Changing an antibody Fv against a Roseivivax DUF6455 protein

The target was a DUF6455 domain-containing protein from Roseivivax, and the sequence used may represent only one domain of it.

Target sequence: MRPQPLGDPRRHLMRVRRMAKAIGADPAAARNSGVIEHAEWAEIVTRCRSCGAPERCDDWLDAHEESPDAMPGCLNARILEKLKP

Starting Fv: VH: EVQLQESGPSLVKPSQTLSLTCSVTGDSITNHFWSWIRKFPGNKLEYMGYISRRGKIEYHPSLKSRISITRDTSKNQYYLQLNSVTTEDTATYYCASITKDVWGAGTTVTVSS VL: DIVLTQSPATLSVTPGDSVSLSCRASQSIYSSLHWYQQKSHESPRLLIKYVDLLLSGIPSRFSGSGSGTDFTLSINSVETEDFGMYFCQQSQETSRTFGGGTKLEIK

This is the structural model for those sequences.
Amino acid sequence: MRPQPLGDPRRHLMRVRRMAKAIGADPAAARNSGVIEHAEWAEIVTRCRSCGAPERCDDWLDAHEESPDAMPGCLNARILEKLKP
Amino acid sequence: EVQLQESGPSLVKPSQTLSLTCSVTGDSITNHFWSWIRKFPGNKLEYMGYISRRGKIEYHPSLKSRISITRDTSKNQYYLQLNSVTTEDTATYYCASITKDVWGAGTTVTVSS
Amino acid sequence: DIVLTQSPATLSVTPGDSVSLSCRASQSIYSSLHWYQQKSHESPRLLIKYVDLLLSGIPSRFSGSGSGTDFTLSINSVETEDFGMYFCQQSQETSRTFGGGTKLEIK
Repeated sequence: MRPQPLGDPRRHLMRVRRMAKAIGADPAAARNSGVIEHAEWAEIVTRCRSCGAPERCDDWLDAHEESPDAMPGCLNARILEKLKP
Repeated sequence: EVQLQESGPSLVKPSQTLSLTCSVTGDSITNHFWSWIRKFPGNKLEYMGYISRRGKIEYHPSLKSRISITRDTSKNQYYLQLNSVTTEDTATYYCASITKDVWGAGTTVTVSS
Repeated sequence: DIVLTQSPATLSVTPGDSVSLSCRASQSIYSSLHWYQQKSHESPRLLIKYVDLLLSGIPSRFSGSGSGTDFTLSINSVETEDFGMYFCQQSQETSRTFGGGTKLEIK
């Protein structure tokens, strides 16, 4: 099975930001304080770009202004949990 | 520090409504997600549902038809109502923050005639 | 509902032993598996989120592994304060079911 091309970087960056906001994670504060480095942030976005369910993610984000957890199946659920204050 | 305390009756008759209060101190209830969890005799835990910072609710699917979680932000309290109880609802009930791992001490409710 | 089956039901050990506790899900929950500890007469305490993310203040002798349907909580060199009940919990579905628990007790 050949790997699929990565999703659009701009759309997936926005999905990561929306998911973080929904669960109360703050990636900007985490980067500013050194909790994550630039390379780790790029990995988060790239991981999101490899997601097989971007439309389902969009629908979920539209329905969940706030959530205690990331969407079930989100590839970044664990790392975004670490970015909560 | 955030503290939670459950209160309500320790004995409820079958077919009645079980009503519990969770009193929160140390922070506003609008800042966290708040849940009810119960522990049955035999050490079985059951998640019942939560209320979000904005008041949005999610319930365990098996309880949807008879559970209600509400809040009063002016009293800094949130509530559990469980309708049509049976002896199988006998348990220790905990209020807890779903996101901050803060729990009350629990209150034991017996459902009996 | 997703059923979580924990084994063994009871695990008797001597302080200093290393142990592994199993949690098996009835269907894939990917990595949405969390571990709680409950000691006698206490409220539950979250140890690990998302399989292997230790919460702040949890000793490094605790670790988690697994994915999909098979998960393990490991305690390297059990201490006397570790005895009690251990529960896994899933957040893949809104039922957020718990496993039946494993009792860790002194031999």

The site comprised a loop, in which acidic Glu65, Glu66 and Asp69 surround Pro68 and lead on to Pro72, and a neighboring helix bearing Arg78, Glu81 and Lys82. At the start, VH mainly faced the early part of the loop, while VL covered the later part and the helix.

All structures and binding effects described here were predicted by computation, and none was measured in a laboratory. Antibody residues are marked VH or VL and numbered sequentially along each chain; unmarked residues belong to the target.

1. VH D101H was predicted to improve binding over the starting design. VH Asp101, in CDR-H3, had made no lasting contact, whereas the histidine just reached Glu81, and VH Ser52 now rested against Glu66. Removing a negative charge near an acidic target residue plausibly helped. This variant became the best design so far.

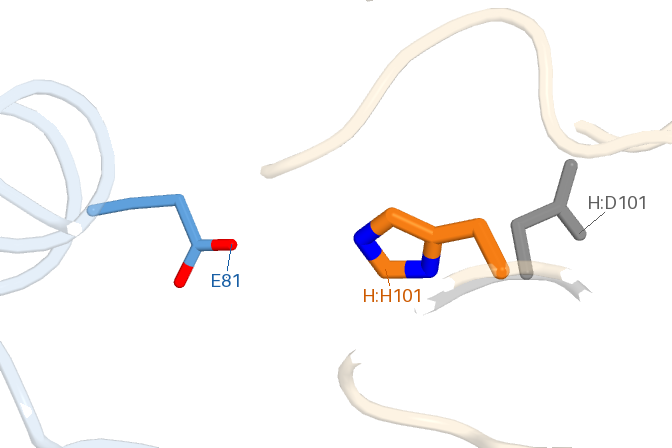
VH D101H beside Glu81, with the old side chain in gray, the new one in orange and target residues in blue. In every panel, a dashed line is a polar contact in that particular model; the text goes by what most predictions agree on, which may be fewer bonds.

2. Combining VH F33L and S52L with VL K49Y and R96E sharply decreased predicted affinity. No reliable pose emerged, so only the former contacts are known. VH Phe33 had covered Glu66, Ser67 and Pro68, and VH Ser52 had hydrogen-bonded to Glu66. VL Lys49 had formed salt bridges with Asp69 and Glu81, and VL Arg96 with Asp69. Removing these positive charges and adding a negative one probably suited the acidic surface poorly, though no single change could be blamed.

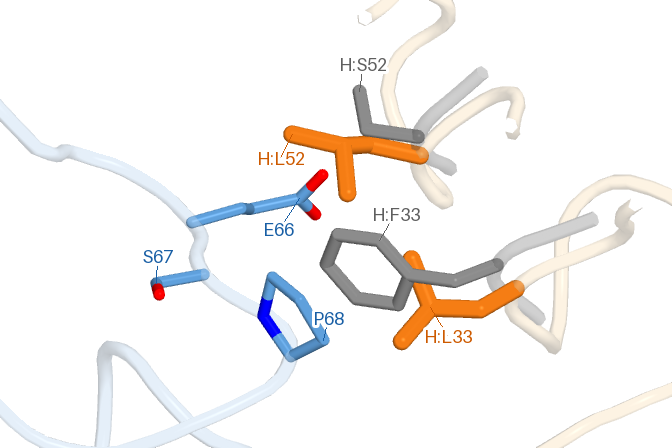
VH F33L and S52L with Glu66, Ser67 and Pro68.

3. VH F33I together with VL Y50K, D52Q and Q92W was strongly disfavored by the calculation, which could not place the Fv with confidence. The variant gave up the rings of VH Phe33 on the loop and VL Tyr50 on the helix, along with the charge that paired VL Asp52 with Arg78. It also put a bulky residue where VL Gln92 had grazed Pro72 and Gly73. Their separate effects remained unknown.

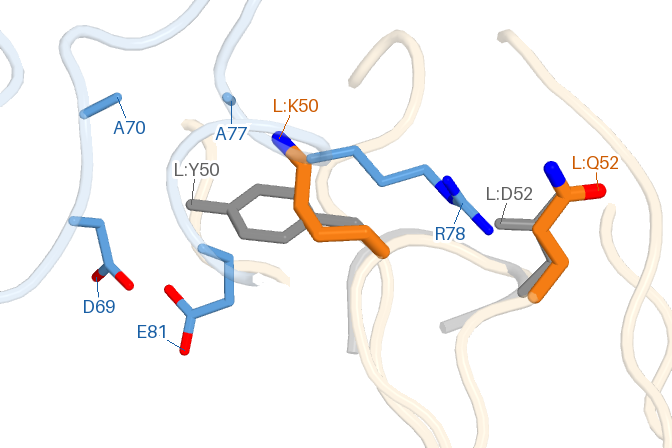
VL Y50K and D52Q laid onto the earlier design's pose, near Asp69, Ala70, Ala77, Arg78 and Glu81.

4. With VH R53N, the Fv was predicted to bind much more weakly. The arginine in CDR-H2 had formed a salt bridge with Glu66, which the shorter, neutral asparagine hardly reached. Neighboring VH Arg54 also lost its backbone hydrogen bond to Glu66. The cost may therefore have come from loosening this part of CDR-H2 as well as from removing a charge.

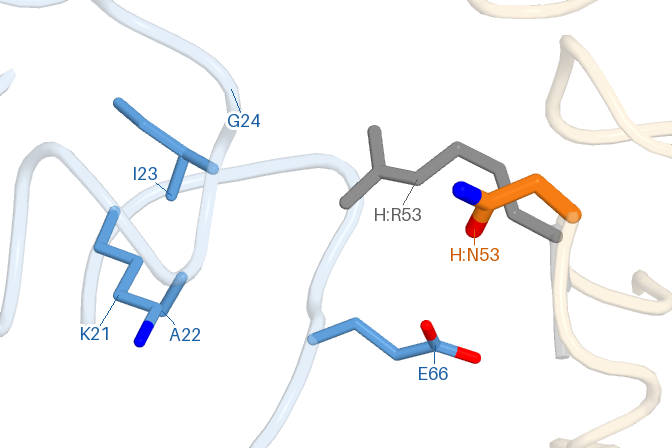
VH R53N with Glu66 and the stretch from Lys21 to Gly24.

5. VL Y50G was predicted to impair binding severely. The tyrosine in CDR-L2 had lain against Ala77, Arg78 and Glu81, and glycine kept none of these contacts. A broad ring can cover both a small residue and the nonpolar stems of charged ones, and new packing between VL Gln92 and Pro72 apparently could not make up for it.

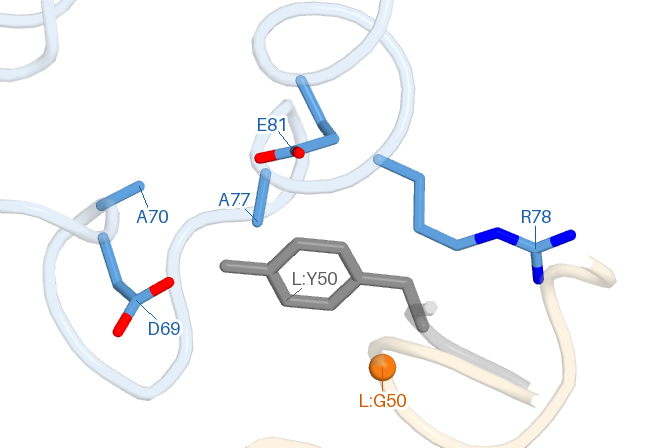
VL Y50G with Asp69, Ala70, Ala77, Arg78 and Glu81.

6. Predicted affinity fell steeply with VH S52R and R53K. VH Arg52 hydrogen-bonded to His64 and the Glu66 backbone, while VH Lys53 touched Glu66 without retaining the salt bridge. VL Tyr30, Tyr50 and Gln92 gained contacts, but VH Thr99 left Pro68 and VL Lys49 lost its salt bridge to Asp69. Such scattered effects suggested a shifted fit, perhaps caused by a long side chain replacing the small serine.

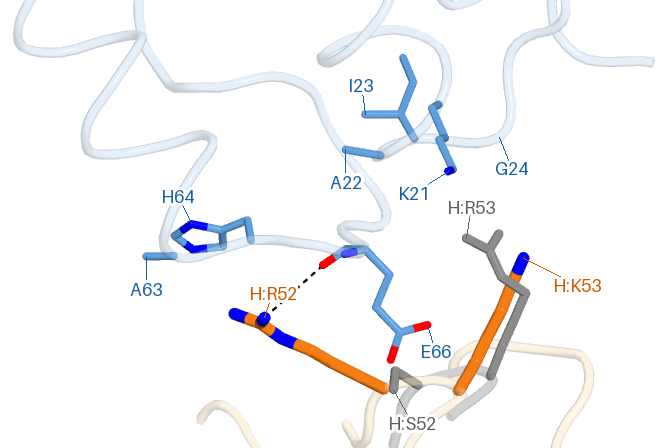
VH S52R and R53K near Ala22, Ala63, His64 and Glu66.

7. The calculation strongly disfavored the set VH S52K, G55N, I98V and T99S. It yielded no trustworthy pose. The first two changes enlarged residues beside Glu66, and the others trimmed CDR-H3 side chains that had rested on Pro68. Crowding in one place and poorer packing in the other were both possible.

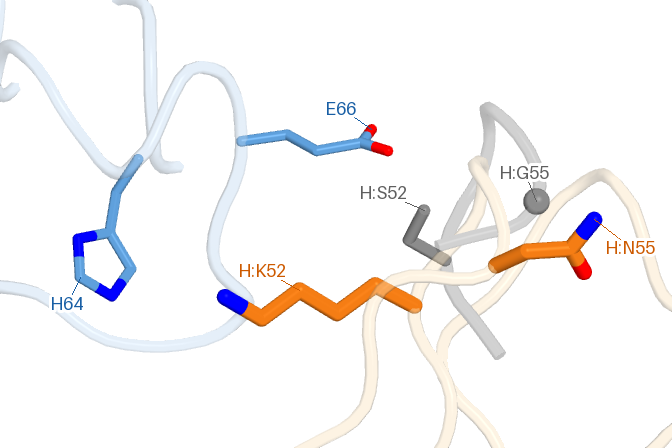
VH S52K and G55N with His64 and Glu66.

8. VH F33M caused a large decrease in predicted affinity. Methionine, in CDR-H1, touched Glu66, Ser67 and Pro68 just as phenylalanine had, but VH Arg54 no longer packed on Glu66, nor VH Thr99 on Pro68. A flat, rigid ring probably fitted the loop and supported its neighbors better than a flexible chain of similar hydrophobicity.

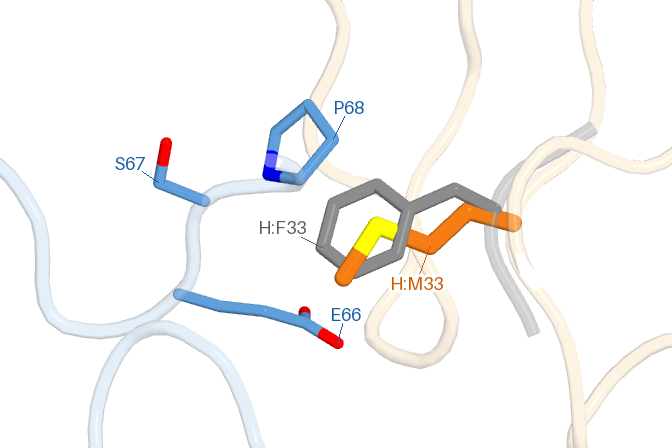
VH F33M against Glu66, Ser67 and Pro68.

9. The VH I98F variant was predicted to bind more weakly. Isoleucine had packed on Pro68, but the larger phenylalanine found no stable contact. Although VH Lys56 gained a hydrogen bond to the Ala63 backbone, the result suggested that a compact, branched shape suited this spot better.

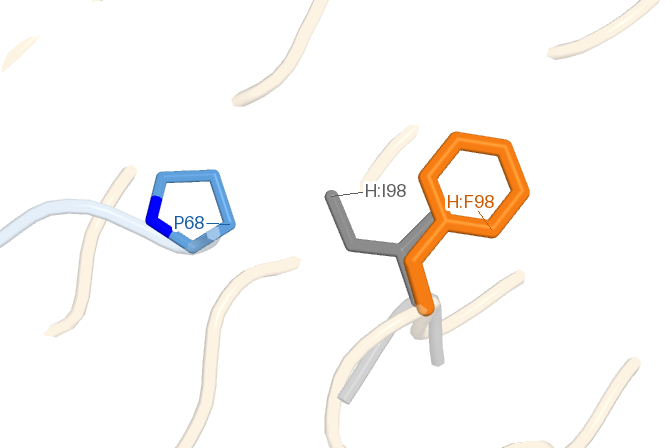
VH I98F beside Pro68.

10. Changing VH F33M and Y50F along with VL D52S and L53Y was predicted to impair binding greatly, and the pose was uncertain. Both VH residues had contacted Pro68, VL Asp52 had paired with Arg78, and VL Leu53 had lain on Glu81 and Lys82. Because VH F33M had been so costly alone, this result said little about the other changes.

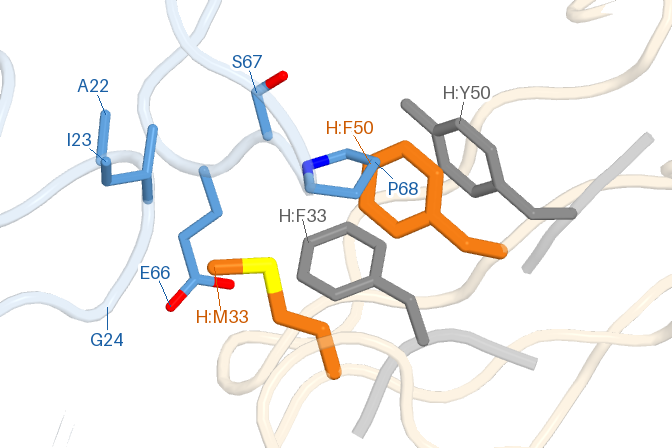
VH F33M and Y50F near Ala22, Glu66, Ser67 and Pro68.

11. VH G55K with VL D52Q left predicted affinity about the same. VH Gly55 had brushed Glu66, and the lysine made no steady contact. VL Gln52 exchanged the salt bridge to Arg78 for a hydrogen bond and packing, and the VL Tyr50 backbone also bonded to Arg78. A neutral polar partner thus seemed adequate for this arginine. The design from variant 1 was retained.

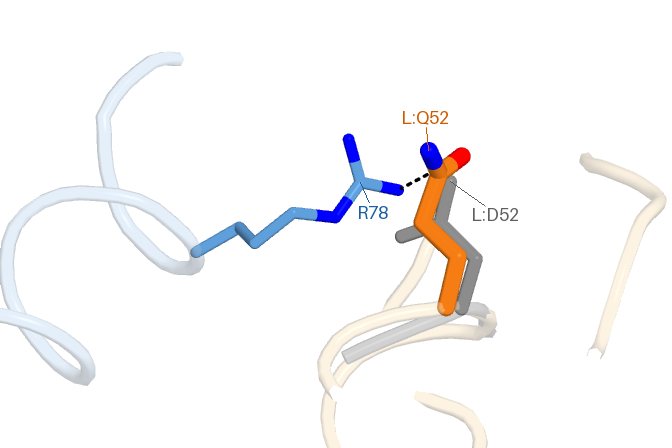
VL D52Q beside Arg78.

12. The pair VH F33Y and VL D52W was heavily disfavored by the calculation. The tyrosine kept the loop contacts and added a hydrogen bond to the Ser67 backbone, while the tryptophan lay against Arg78 in place of the salt bridge. VH His101, VL Tyr50 and VL Gln92 also gained contacts. These gains did not explain the outcome, although burying a hydroxyl or leaving Arg78 without its side-chain partner might have been costly.

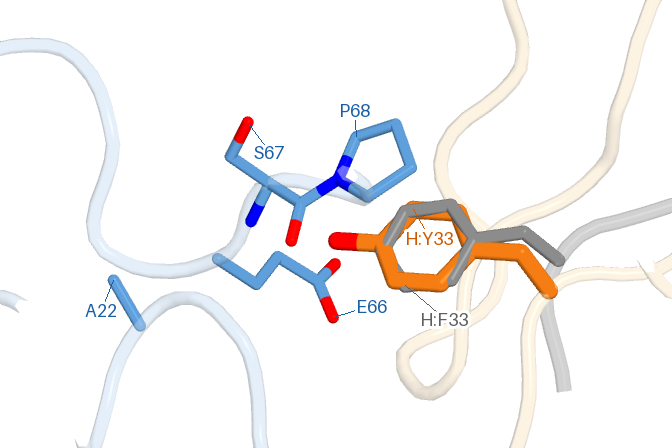
VH F33Y with Ala22, Glu66, Ser67 and Pro68.

13. With VH R54K and VL Q92A, predicted affinity increased. Lysine preserved the salt bridge to Glu65 and the backbone hydrogen bond and packing with Glu66, and it added packing on Glu65. The alanine in CDR-L3 only grazed Pro72, but VL Tyr30 now settled onto Pro72 and Gly73, possibly because it had more room. Either change could have been responsible, and both were carried into the new best design so far.

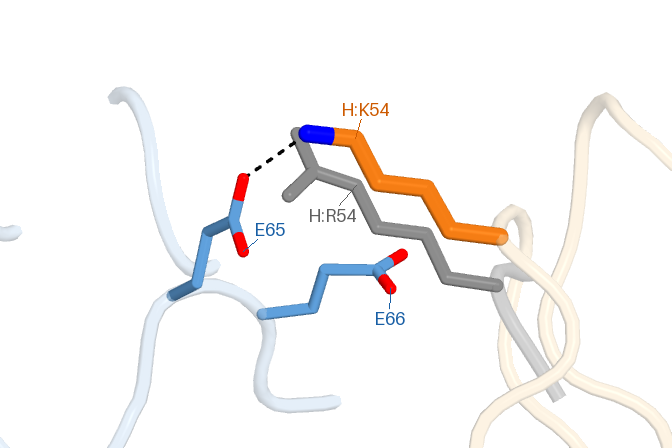
VH R54K with Glu65 and Glu66.

14. VL Y30V was predicted to impair binding. Valine in CDR-L1 lost the tyrosine's contacts with Pro72 and Gly73, and VL Asp52 stopped packing on Arg78. Proline and glycine offer a shallow surface that a ring can cover, and valine was probably too short to reach it.

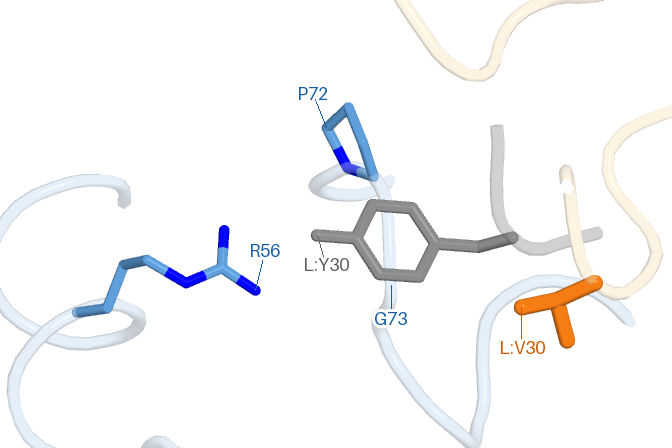
VL Y30V near Arg56, Pro72 and Gly73.

15. A variant carrying VH F33Q and Y50F with VL Y30Q and R96K was predicted to bind far more weakly. No dependable pose was found. Glutamines replaced the rings over Pro68 and Pro72, both in positions already sensitive to change. This obscured any effect of removing the VH Tyr50 hydroxyl or offering Asp69 a lysine instead of an arginine.

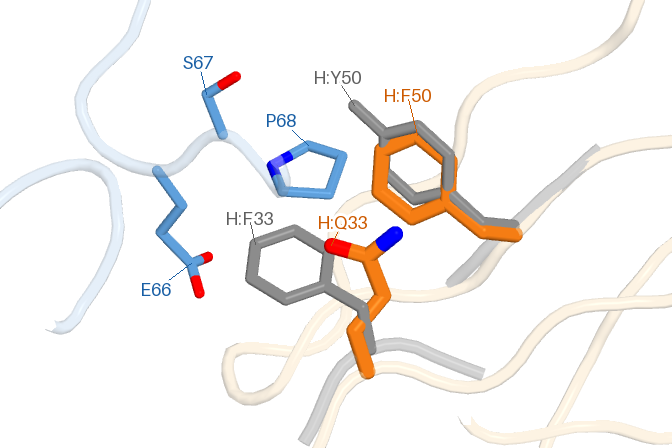
VH F33Q and Y50F laid onto the earlier design's pose, with Glu66, Ser67 and Pro68.

16. VH R53P together with VL S31W, V51A and D52S was favored by the calculation. VL Ser31 had made no lasting contact, but tryptophan spread over Gly73, Cys74, Leu75 and Arg78 and hydrogen-bonded to the Cys74 backbone. VL Ser52 held Arg78 by a hydrogen bond instead of a salt bridge, and VL Ala51 lightly touched it. VH Pro53 packed on Glu66, giving up the arginine's polar contacts with Glu66 and Ala22, so that charge was dispensable in this combination. Elsewhere, VL Tyr50, Ser91 and Ala92 gained contacts, while VH Thr99 left Pro68. The newly covered surface was a likely contributor, although no change was isolated. All four were kept in the best design so far.

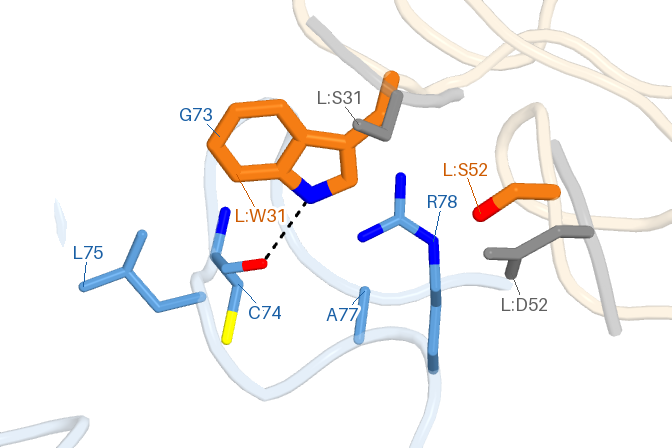
VL S31W and D52S with Gly73, Cys74, Leu75, Ala77 and Arg78.

17. VL W31T with A92F decreased predicted affinity. Threonine only skimmed Arg78, abandoning the patch from Gly73 to Leu75. Phenylalanine packed on Pro72 as alanine had, but VL Tyr30 lost that contact. VH His101 lost a hydrogen bond to Glu81, VL Tyr50 switched its hydrogen bond from the Ala70 backbone to Asp69, and VH Thr99 returned to Pro68. Both the missing tryptophan and crowding near Pro72 could have contributed.

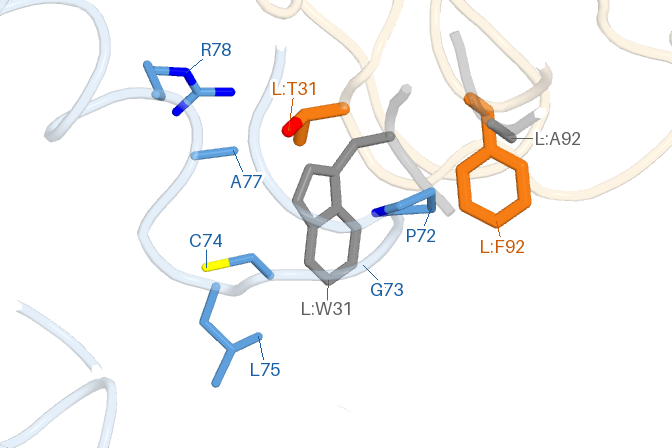
VL W31T and A92F near Pro72, Gly73, Cys74, Leu75, Ala77 and Arg78.

Variant 16 was the best design overall, with a confidently modelled interface and much tighter predicted binding than the start. It carried VH R53P, R54K and D101H, and VL S31W, V51A, D52S and Q92A.

Final Fv: VH: EVQLQESGPSLVKPSQTLSLTCSVTGDSITNHFWSWIRKFPGNKLEYMGYISPKGKIEYHPSLKSRISITRDTSKNQYYLQLNSVTTEDTATYYCASITKHVWGAGTTVTVSS VL: DIVLTQSPATLSVTPGDSVSLSCRASQSIYWSLHWYQQKSHESPRLLIKYASLLLSGIPSRFSGSGSGTDFTLSINSVETEDFGMYFCQQSAETSRTFGGGTKLEIK

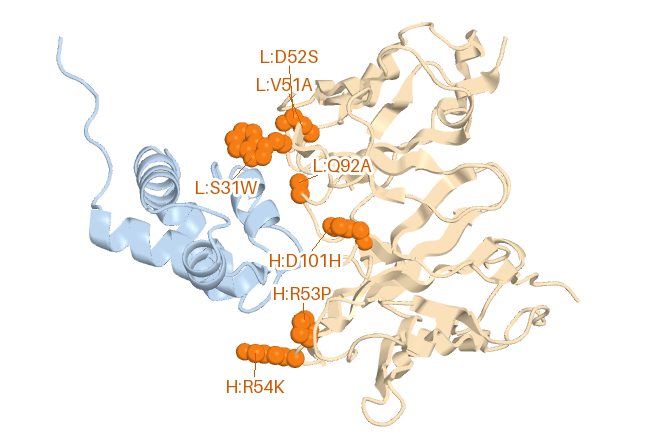
The final complex, with the target in pale blue, the Fv in pale orange and side chains that differ from the start as orange spheres.

The predictions favored aromatic cover for this target's loop and helix. Single changes supported phenylalanine at VH 33 over Glu66 to Pro68, tyrosine at VL 50 on the helix, and tyrosine at VL 30 over Pro72 and Gly73, with isoleucine preferred to a ring at VH 98. Tryptophan at VL 31, reaching Cys74 and Leu75, was supported only in combination.

Around these residues, the favored design set positive charges against acidic ones: VH Lys54 and Lys56 at Glu65, VL Lys49 at Asp69 and Glu81, and VL Arg96 at Asp69. Histidine was preferred to aspartate at VH 101 near Glu81, while a neutral hydrogen-bonding residue at VL 52 appeared sufficient for Arg78.

The calculations argued against replacing VH Phe33, shrinking the contacting rings, or using asparagine at VH 53, where proline was accepted alongside other changes. Less directly, they discouraged bulk at VH 52 and VL 92 and the removal of positive charge near Asp69. Extra contacts were no guarantee of better predicted binding, especially when established ones were disturbed.